User: How does a nanobody grip a surface that mixes aromatic and aliphatic side chains with a run of acidic ones? Nonpolar groups need covering, while carboxylates are costly to bury without partners. The target is a GNAT family N-acetyltransferase from Ruoffia.

Target: MLINLVDKDPDVIKAVADLWLTVNLEVHDFVDPAYWTSHYDDVLSAFHEANMVLYQEDNRLLGFVGMTGDYIAGIFIEKESRHRGIGSQLLTYLKSQHKSLTLSVYSRNSQAIQFYKRHGFQFIEECLDEETQEREWLMTWTTT

Starting nanobody: EVQLVESGGGLVQAGGSLRLSCVASGISKHPPRMAWYRQPPGNERDWVATIKGFIITYADSVKGRFTVSRDNAKNTLYLQMNSLEPEDTATYYCWDKRKNIWGQGTLVTVSS

Backbone model:
């Protein structure tokens, strides 16, 4: 079920940060693993201030989306729970709460790009992520 | 459309602290990639720190002394500067890389 995380329980924040790390290490394996691990503590700290929507079953975190305003900082789904429509449910919820959404996605993450295209996101431009030296797509969705 | 306004600069003694603010305004209030730069008197502009989503990266010269944070409710990016040295004297700018928009800058002077 979807949960707007209002109460920033430290155990929940840690579970979210652990999932963030696990998914990035797996899905973005073309980026040096040290990039993700070196940022874990800063990201953990930032999640105390972030707008997050969780997907949970039986008190188990299966996925989440992190937001800064209308910008999707990331959608992260546990590997064993993928292809169950969790990402679509998170996006559908966000679309009900926002007039527009923006995100950046690495161009080498073709599965994520196809997912966003199916959900009505359009390519705006490509830019270089200097810190990882990987190309990213800026994509946007706007309600009609 | 997007405007960036820095504030919080001033005169401080070596070893002191200052907190700079960068307030973003306009229709697009959620810049995903922001940076702090500084320009020492008579020198070129130097990179200080970058924030992208939840990831923050610092220049080696400020790592451990400077901290970036964000207040999404106020649409404000902060730079907390501790253990200031005379070499930190500069005009500090925030930058929206996506839109290539700079603030007007805020002067920080560190006296010995």
């Amino acid at each position: 079920m979807l949960i707007n995380l209002v109460d920033k329980d430290p155990d929940v924040i840690k579970a979210v940060a652990d999932l963030w790390l696990t998914v990035n290490l797996e899905v973005h394996d073309f980026v040096d693993p040290a990039y993700w691990t070196s940022h874990y503590d800063d990201v953990l700290s930032a999640f105390h201030e972030a707008n997050m929507v969780l997907y949970q079953e039986d008190n188990r975190l299966l996925g989440f989306v992190g937001m800064t305003g209308d910008y999707i900082a990331g959608i992260f789904i546990e590997k064993e729970s993928r292809h169950r429509g969790i990402g679509s449910q998170l996006l559908t919820y966000l679309k009900s709460q926002h007039k527009s959404l923006t995100l950046s996605v690495y161009s080498r993450n073709s599965q994520a790009i196809q997912f966003y295209k199916r959900h009505g996101f359009q390519f705006i431009e490509e830019c270089l992520d200097e810190e990882t030296q990987e190309r990213e797509w800026l994509m946007t969705w706007t309600t009609t | 459309e997007v405007q960036l306004v820095e504030s919080g600069g001033g005169l401080v003694q070596a070893g002191g602290s200052l907190r700079l603010s960068c307030v973003a305004s306009g229709i697009s209030k959620h810049p995903p990639r922001m940076a702090w730069y500084r320009q020492p008197p008579g020198n070129e502009r130097d990179w200080v720190a970058t924030i992208k989503g939840f990831i923050i990266t610092y220049a080696d010269s400020v790592k451990g002394r400077f901290t970036v944070s964000r207040d999404n409710a106020k649409n404000t990016l902060y730079l907390q500067m501790n253990s200031l040295e005379p070499e930190d004297t500069a005009t500090y700018y925030c930058w929206d890389k996506r839109k290539n928009i700079w603030g007007q800058g805020t002067l920080v002077t560190v006296s010995s």

Model: Shape and polarity have to match together, across the target's helices, strands and loops. All the structures and binding outcomes here are computed, not measured. Numbering runs sequentially along each chain, without an antibody scheme. Each mutant is compared with the reference, the best design so far.

User: What does I55->D do in the binder's CDR2?

Model: It gives a large predicted loss. I55 rests against the target's helical residues W20, Y35 and H39, whereas the aspartate mutant has no reliable docking position. A charged carboxylate probably suits this aromatic surface poorly.

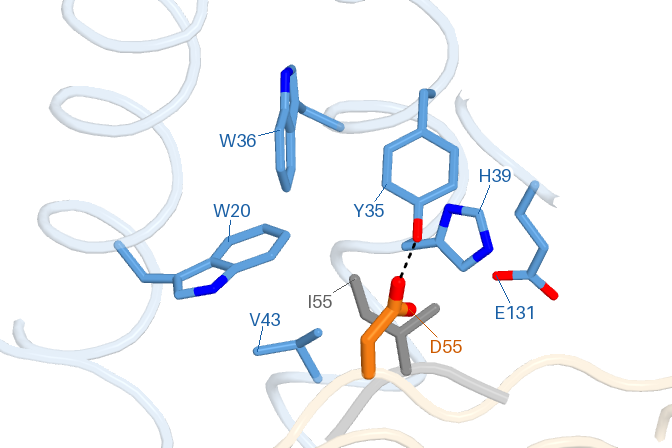
I55->D near target W20, Y35 and H39, with the old side chain gray, the new one orange and target residues blue. Only one of the repeated predictions is pictured each time, with dashes for its possible hydrogen bonds; the text follows the consensus of the predictions, so the two can differ.

User: And G53->F, in the same loop?

Model: The mutant is predicted to bind worse. G53 has no consistent contact with the target, and with phenylalanine the model cannot place the binder confidently. The ring may lack room, or the loop may need glycine's backbone freedom.

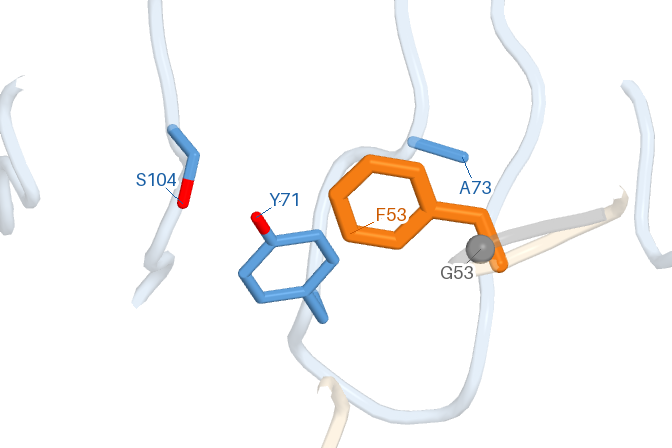
G53->F with target Y71, A73 and S104.

User: How does H30->S in CDR1 fare?

Model: Predicted binding is essentially unchanged. Histidine lies against target T68 and G69, while serine only grazes the stretch from T68 to Y71. The ring's contact apparently contributes little.

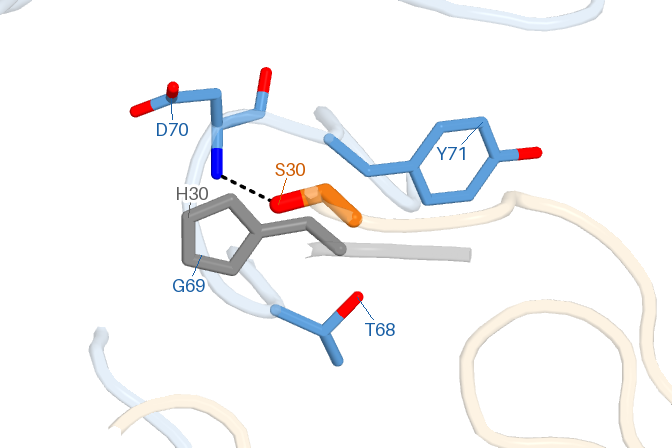
H30->S beside target T68, G69, D70 and Y71.

User: What about K52->E/F54->L, both in CDR2?

Model: This mutant is far less likely to bind, by the model. In the reference, K52 forms salt bridges with target D129 and E136, and F54 nestles against A46, F47, A50, G66 and A73. No dependable arrangement emerges for the mutant. Charge repulsion and lost ring packing are both plausible causes, and the pair cannot separate them.

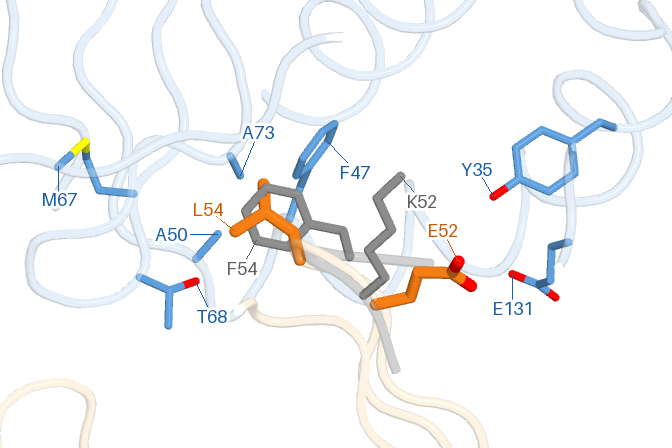
K52->E/F54->L with target Y35, F47, A50, A73 and E131.

User: What happens with I55->L?

Model: There is a predicted loss, though smaller than with aspartate. Isoleucine's fit against target W20, Y35 and H39 gives way to an uncertain placement. Leucine is similarly hydrophobic but branches farther from the backbone, so shape seems to matter too.

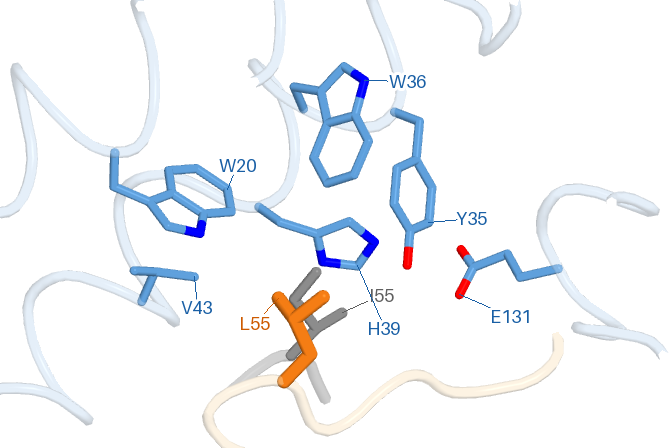
I55->L with target W20, Y35, H39 and V43.

User: And P32->I in CDR1?

Model: The prediction stays about level. Proline touches target Y71 on a strand; isoleucine keeps that contact and reaches L138, while binder N72 meets target T68. The extra contacts bring no clear benefit, so the starting design remains the reference.

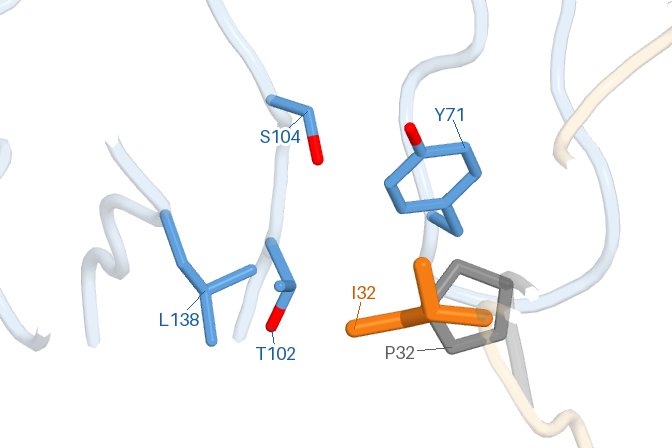
P32->I with target Y71, T102, S104 and L138.

User: What does K97->R do in CDR3?

Model: It makes no appreciable difference to predicted binding. Lysine and arginine each form a salt bridge with E130 in a target loop, suggesting that either positive group serves.

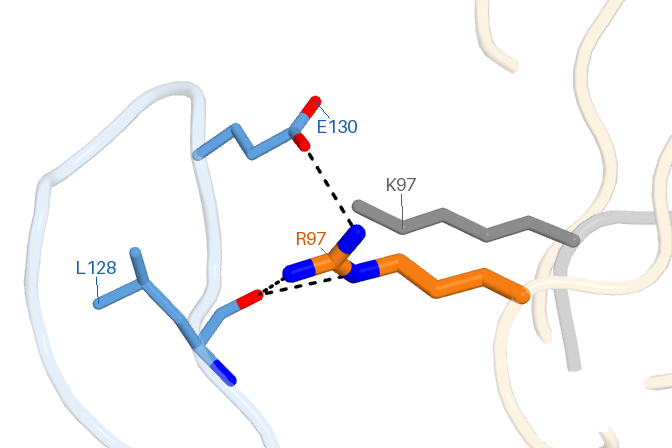
K97->R beside target L128 and E130.

User: How about T50->E/I55->P in CDR2?

Model: The model makes this mutant less likely to bind. T50 only brushes target E131, and I55 covers W20, Y35 and H39; after the substitutions, the binder's position is uncertain. Glutamate adds negative charge near an acidic loop, and proline constrains the backbone while removing isoleucine's branch. Either could be responsible.

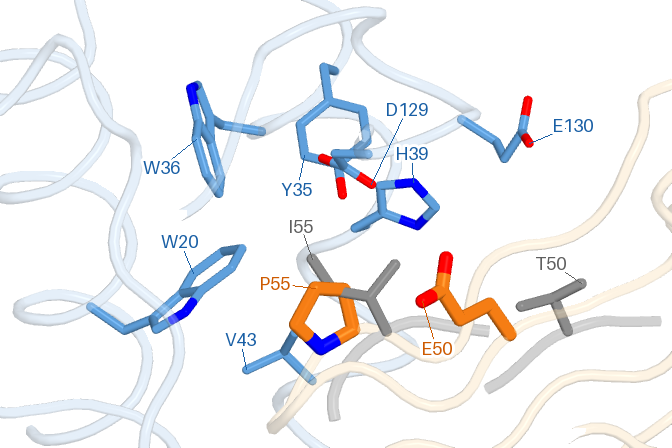
T50->E/I55->P with target W20, Y35, H39, D129 and E130.

User: And R98->Q in CDR3?

Model: Predicted binding holds steady. Glutamine leans on the target's strand residue L138 just as arginine does, so the positive charge seems dispensable here. The reference is still the starting design.

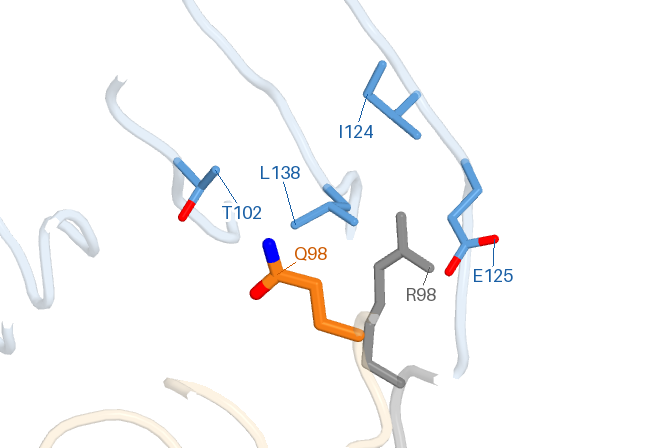
R98->Q with target T102, I124, E125 and L138.

User: What comes of I56->Y/T57->S in CDR2?

Model: A predicted gain, and this mutant becomes the reference. The local contacts hardly explain it: I56 skims target H39 and D42, Y56 skims only H39, and S57 keeps threonine's packing and hydrogen bond with E131.

Elsewhere, binder R33 gains contact with target Y71 and a hydrogen bond to S104, and the binder's framework Y37 gains one to target E130. The nanobody may settle a little differently, but neither substitution can be credited alone.

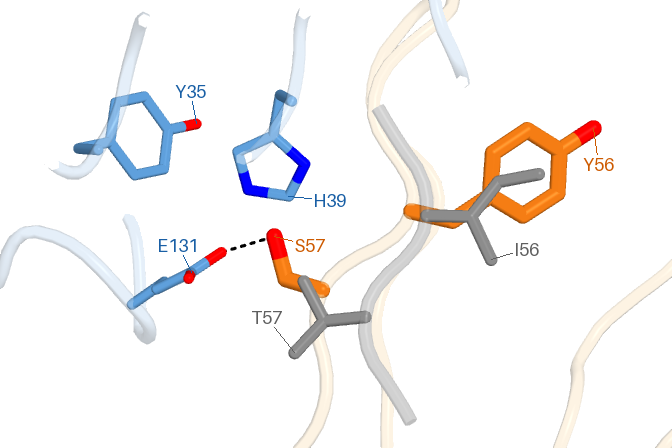
I56->Y/T57->S with target Y35, H39 and E131.

User: What does R33->Y in CDR1 do on that background?

Model: It is predicted to bind much better, and it is carried forward. Arginine touches target Y71, hydrogen bonds to S104 and forms a salt bridge with E136. Tyrosine instead lies against C127 and L138 and hydrogen bonds to E136. Contact with target T68 also passes from binder F54 to P32.

The likely advantage is that the ring covers nonpolar strand surface while the hydroxyl still gives the carboxylate a partner. An acidic neighbor need not call for a positive charge.

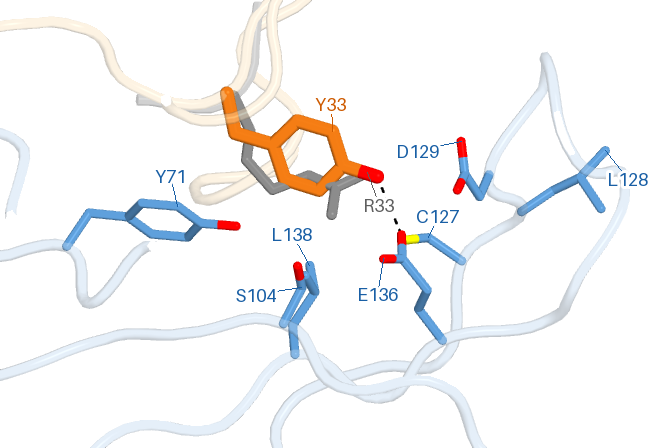
R33->Y with target Y71, S104, C127, E136 and L138.

User: How does G53->F fare in this reference?

Model: The predicted loss is large. Glycine now sits lightly against target T68, Y71 and A73, and phenylalanine again leaves the docking unresolved. So close an approach to the strands probably leaves no space for a ring.

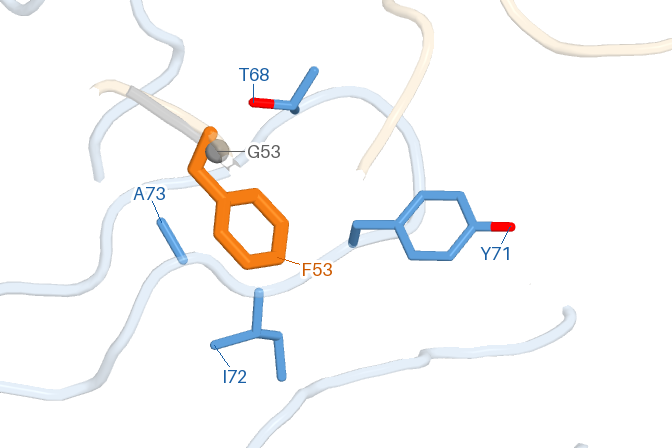
G53->F with target T68, Y71, I72 and A73.

User: What about K29->R/F54->L, spanning CDR1 and CDR2?

Model: It is predicted to bind far worse. R29 makes a salt bridge with target D70, where lysine has no lasting contact. L54 keeps target A46, F47, A50 and A73 but loses G66. Binder P32 also loses its packing on target T68, and binder Y37 its packing on E130.

Leucine may fill this hydrophobic site less well than a flat ring, although the effect of R29 is not isolated. The new salt bridge is not enough to preserve predicted binding.

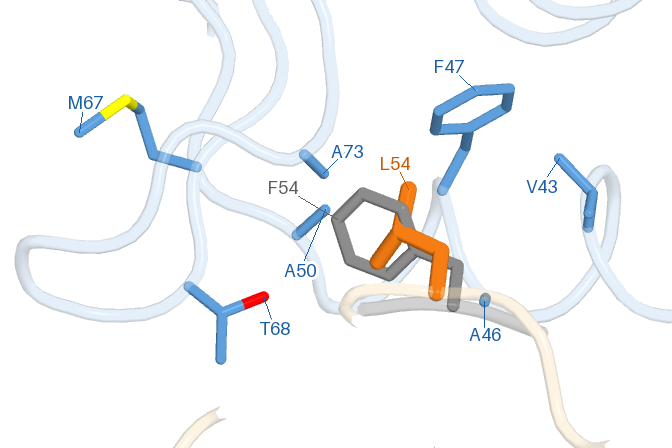
The F54->L substitution with target A46, F47, A50 and A73.

User: And H30->S on the present reference?

Model: Again, the prediction hardly moves. Histidine and serine both make only glancing contact with target T68, consistent with a tolerant position at the edge of the interface. H30 stays.

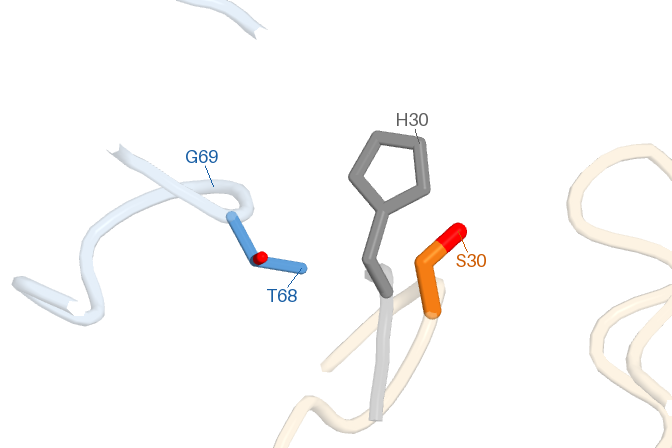
H30->S beside target T68 and G69.

User: What does G53->W do?

Model: By the model, binding becomes much less likely. Glycine's light contact with target T68, Y71 and A73 is replaced by a complex with no trustworthy geometry. As with phenylalanine, crowding or backbone strain is a reasonable explanation.

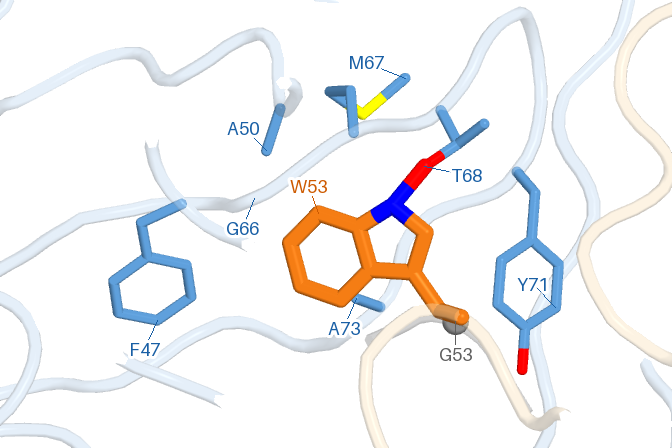
G53->W with target F47, G66, T68, Y71 and A73.

User: How does G53->N/F54->V compare?

Model: It shows a predicted loss. Asparagine goes beyond glycine's faint contacts, hydrogen bonding to target T68 and pressing on A73. Valine touches V43 and A46, giving up phenylalanine's reach to F47, A50, G66 and A73. Binder I55 picks up target V43, but binder Y33 comes away from C127 and L138.

Position 53 can thus hold a side chain, at least beside a smaller residue 54. The cost may lie in the lost aromatic packing, though either substitution could cause it.

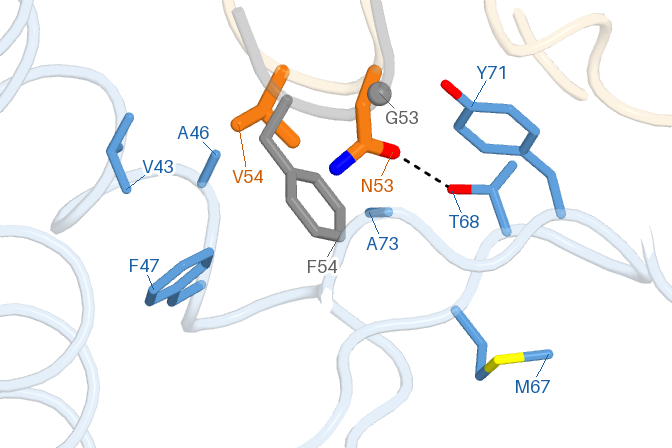
G53->N/F54->V with target V43, A46, F47, T68 and A73.

User: And R98->F in CDR3?

Model: This mutant is predicted to bind better and becomes the reference. Arginine here forms a salt bridge with target D70 and both touches and hydrogen bonds to T102. Phenylalanine trades the polar bonds for packing across Y71, T102, L103, I124 and L138, while binder P32 loses contact with target T68.

Glutamine's neutral result on the starting design suggests that removing the charge is not enough. The gain more likely comes from covering this largely nonpolar strand surface.

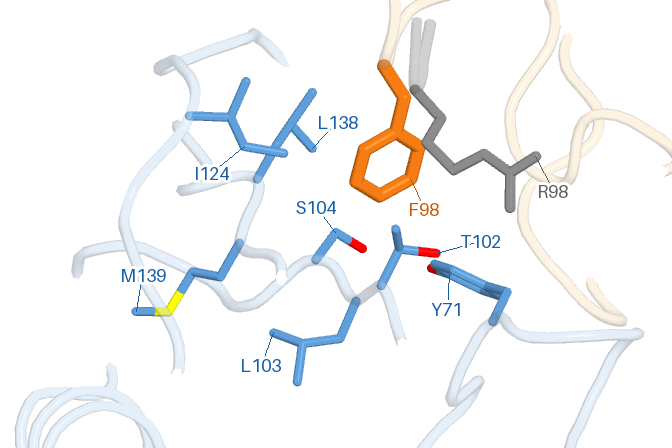
R98->F with target Y71, T102, L103, I124 and L138.

User: Which design is best overall?

Model: The one carrying R33->Y/I56->Y/T57->S/R98->F. It is predicted to bind far better than the start, and its interface is modelled with confidence.

Final nanobody: EVQLVESGGGLVQAGGSLRLSCVASGISKHPPYMAWYRQPPGNERDWVATIKGFIYSYADSVKGRFTVSRDNAKNTLYLQMNSLEPEDTATYYCWDKFKNIWGQGTLVTVSS

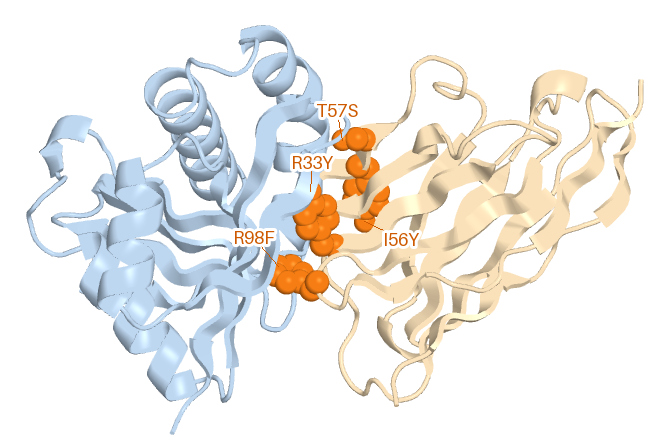
The final complex, with the target pale blue, the binder pale orange and side chains that differ from the start as orange spheres.

User: What does this target want from a binder?

Model: The predictions favor aromatic rings over its strands. Binder Y33 covers target S104, C127 and L138 while hydrogen bonding to E136, and binder F98 covers the patch around Y71, L103 and I124. Each outperforms arginine as a single substitution.

In CDR2, they favor glycine at 53, isoleucine at 55 against target Y35 and H39, and phenylalanine at 54 between the helix and strands, although F54 is only ever replaced alongside another residue. Y56 and S57 are supported as a pair.

The target's acidic residues are met by positive charges and hydroxyls. Binder K52 pairs with D129 and E136, and binder K97 with E130, where arginine also serves. Binder Y37 and T50 hydrogen bond to E130, and S57 to E131. Binder positions 30 and 32 tolerate the alternatives tried.

The predictions argue against large rings at binder position 53 and against aspartate or leucine at 55. With less certainty, because the evidence comes from double mutants, they also discourage shrinking F54, placing proline at 55, or putting glutamate at 50 or 52, near the target's acidic loop.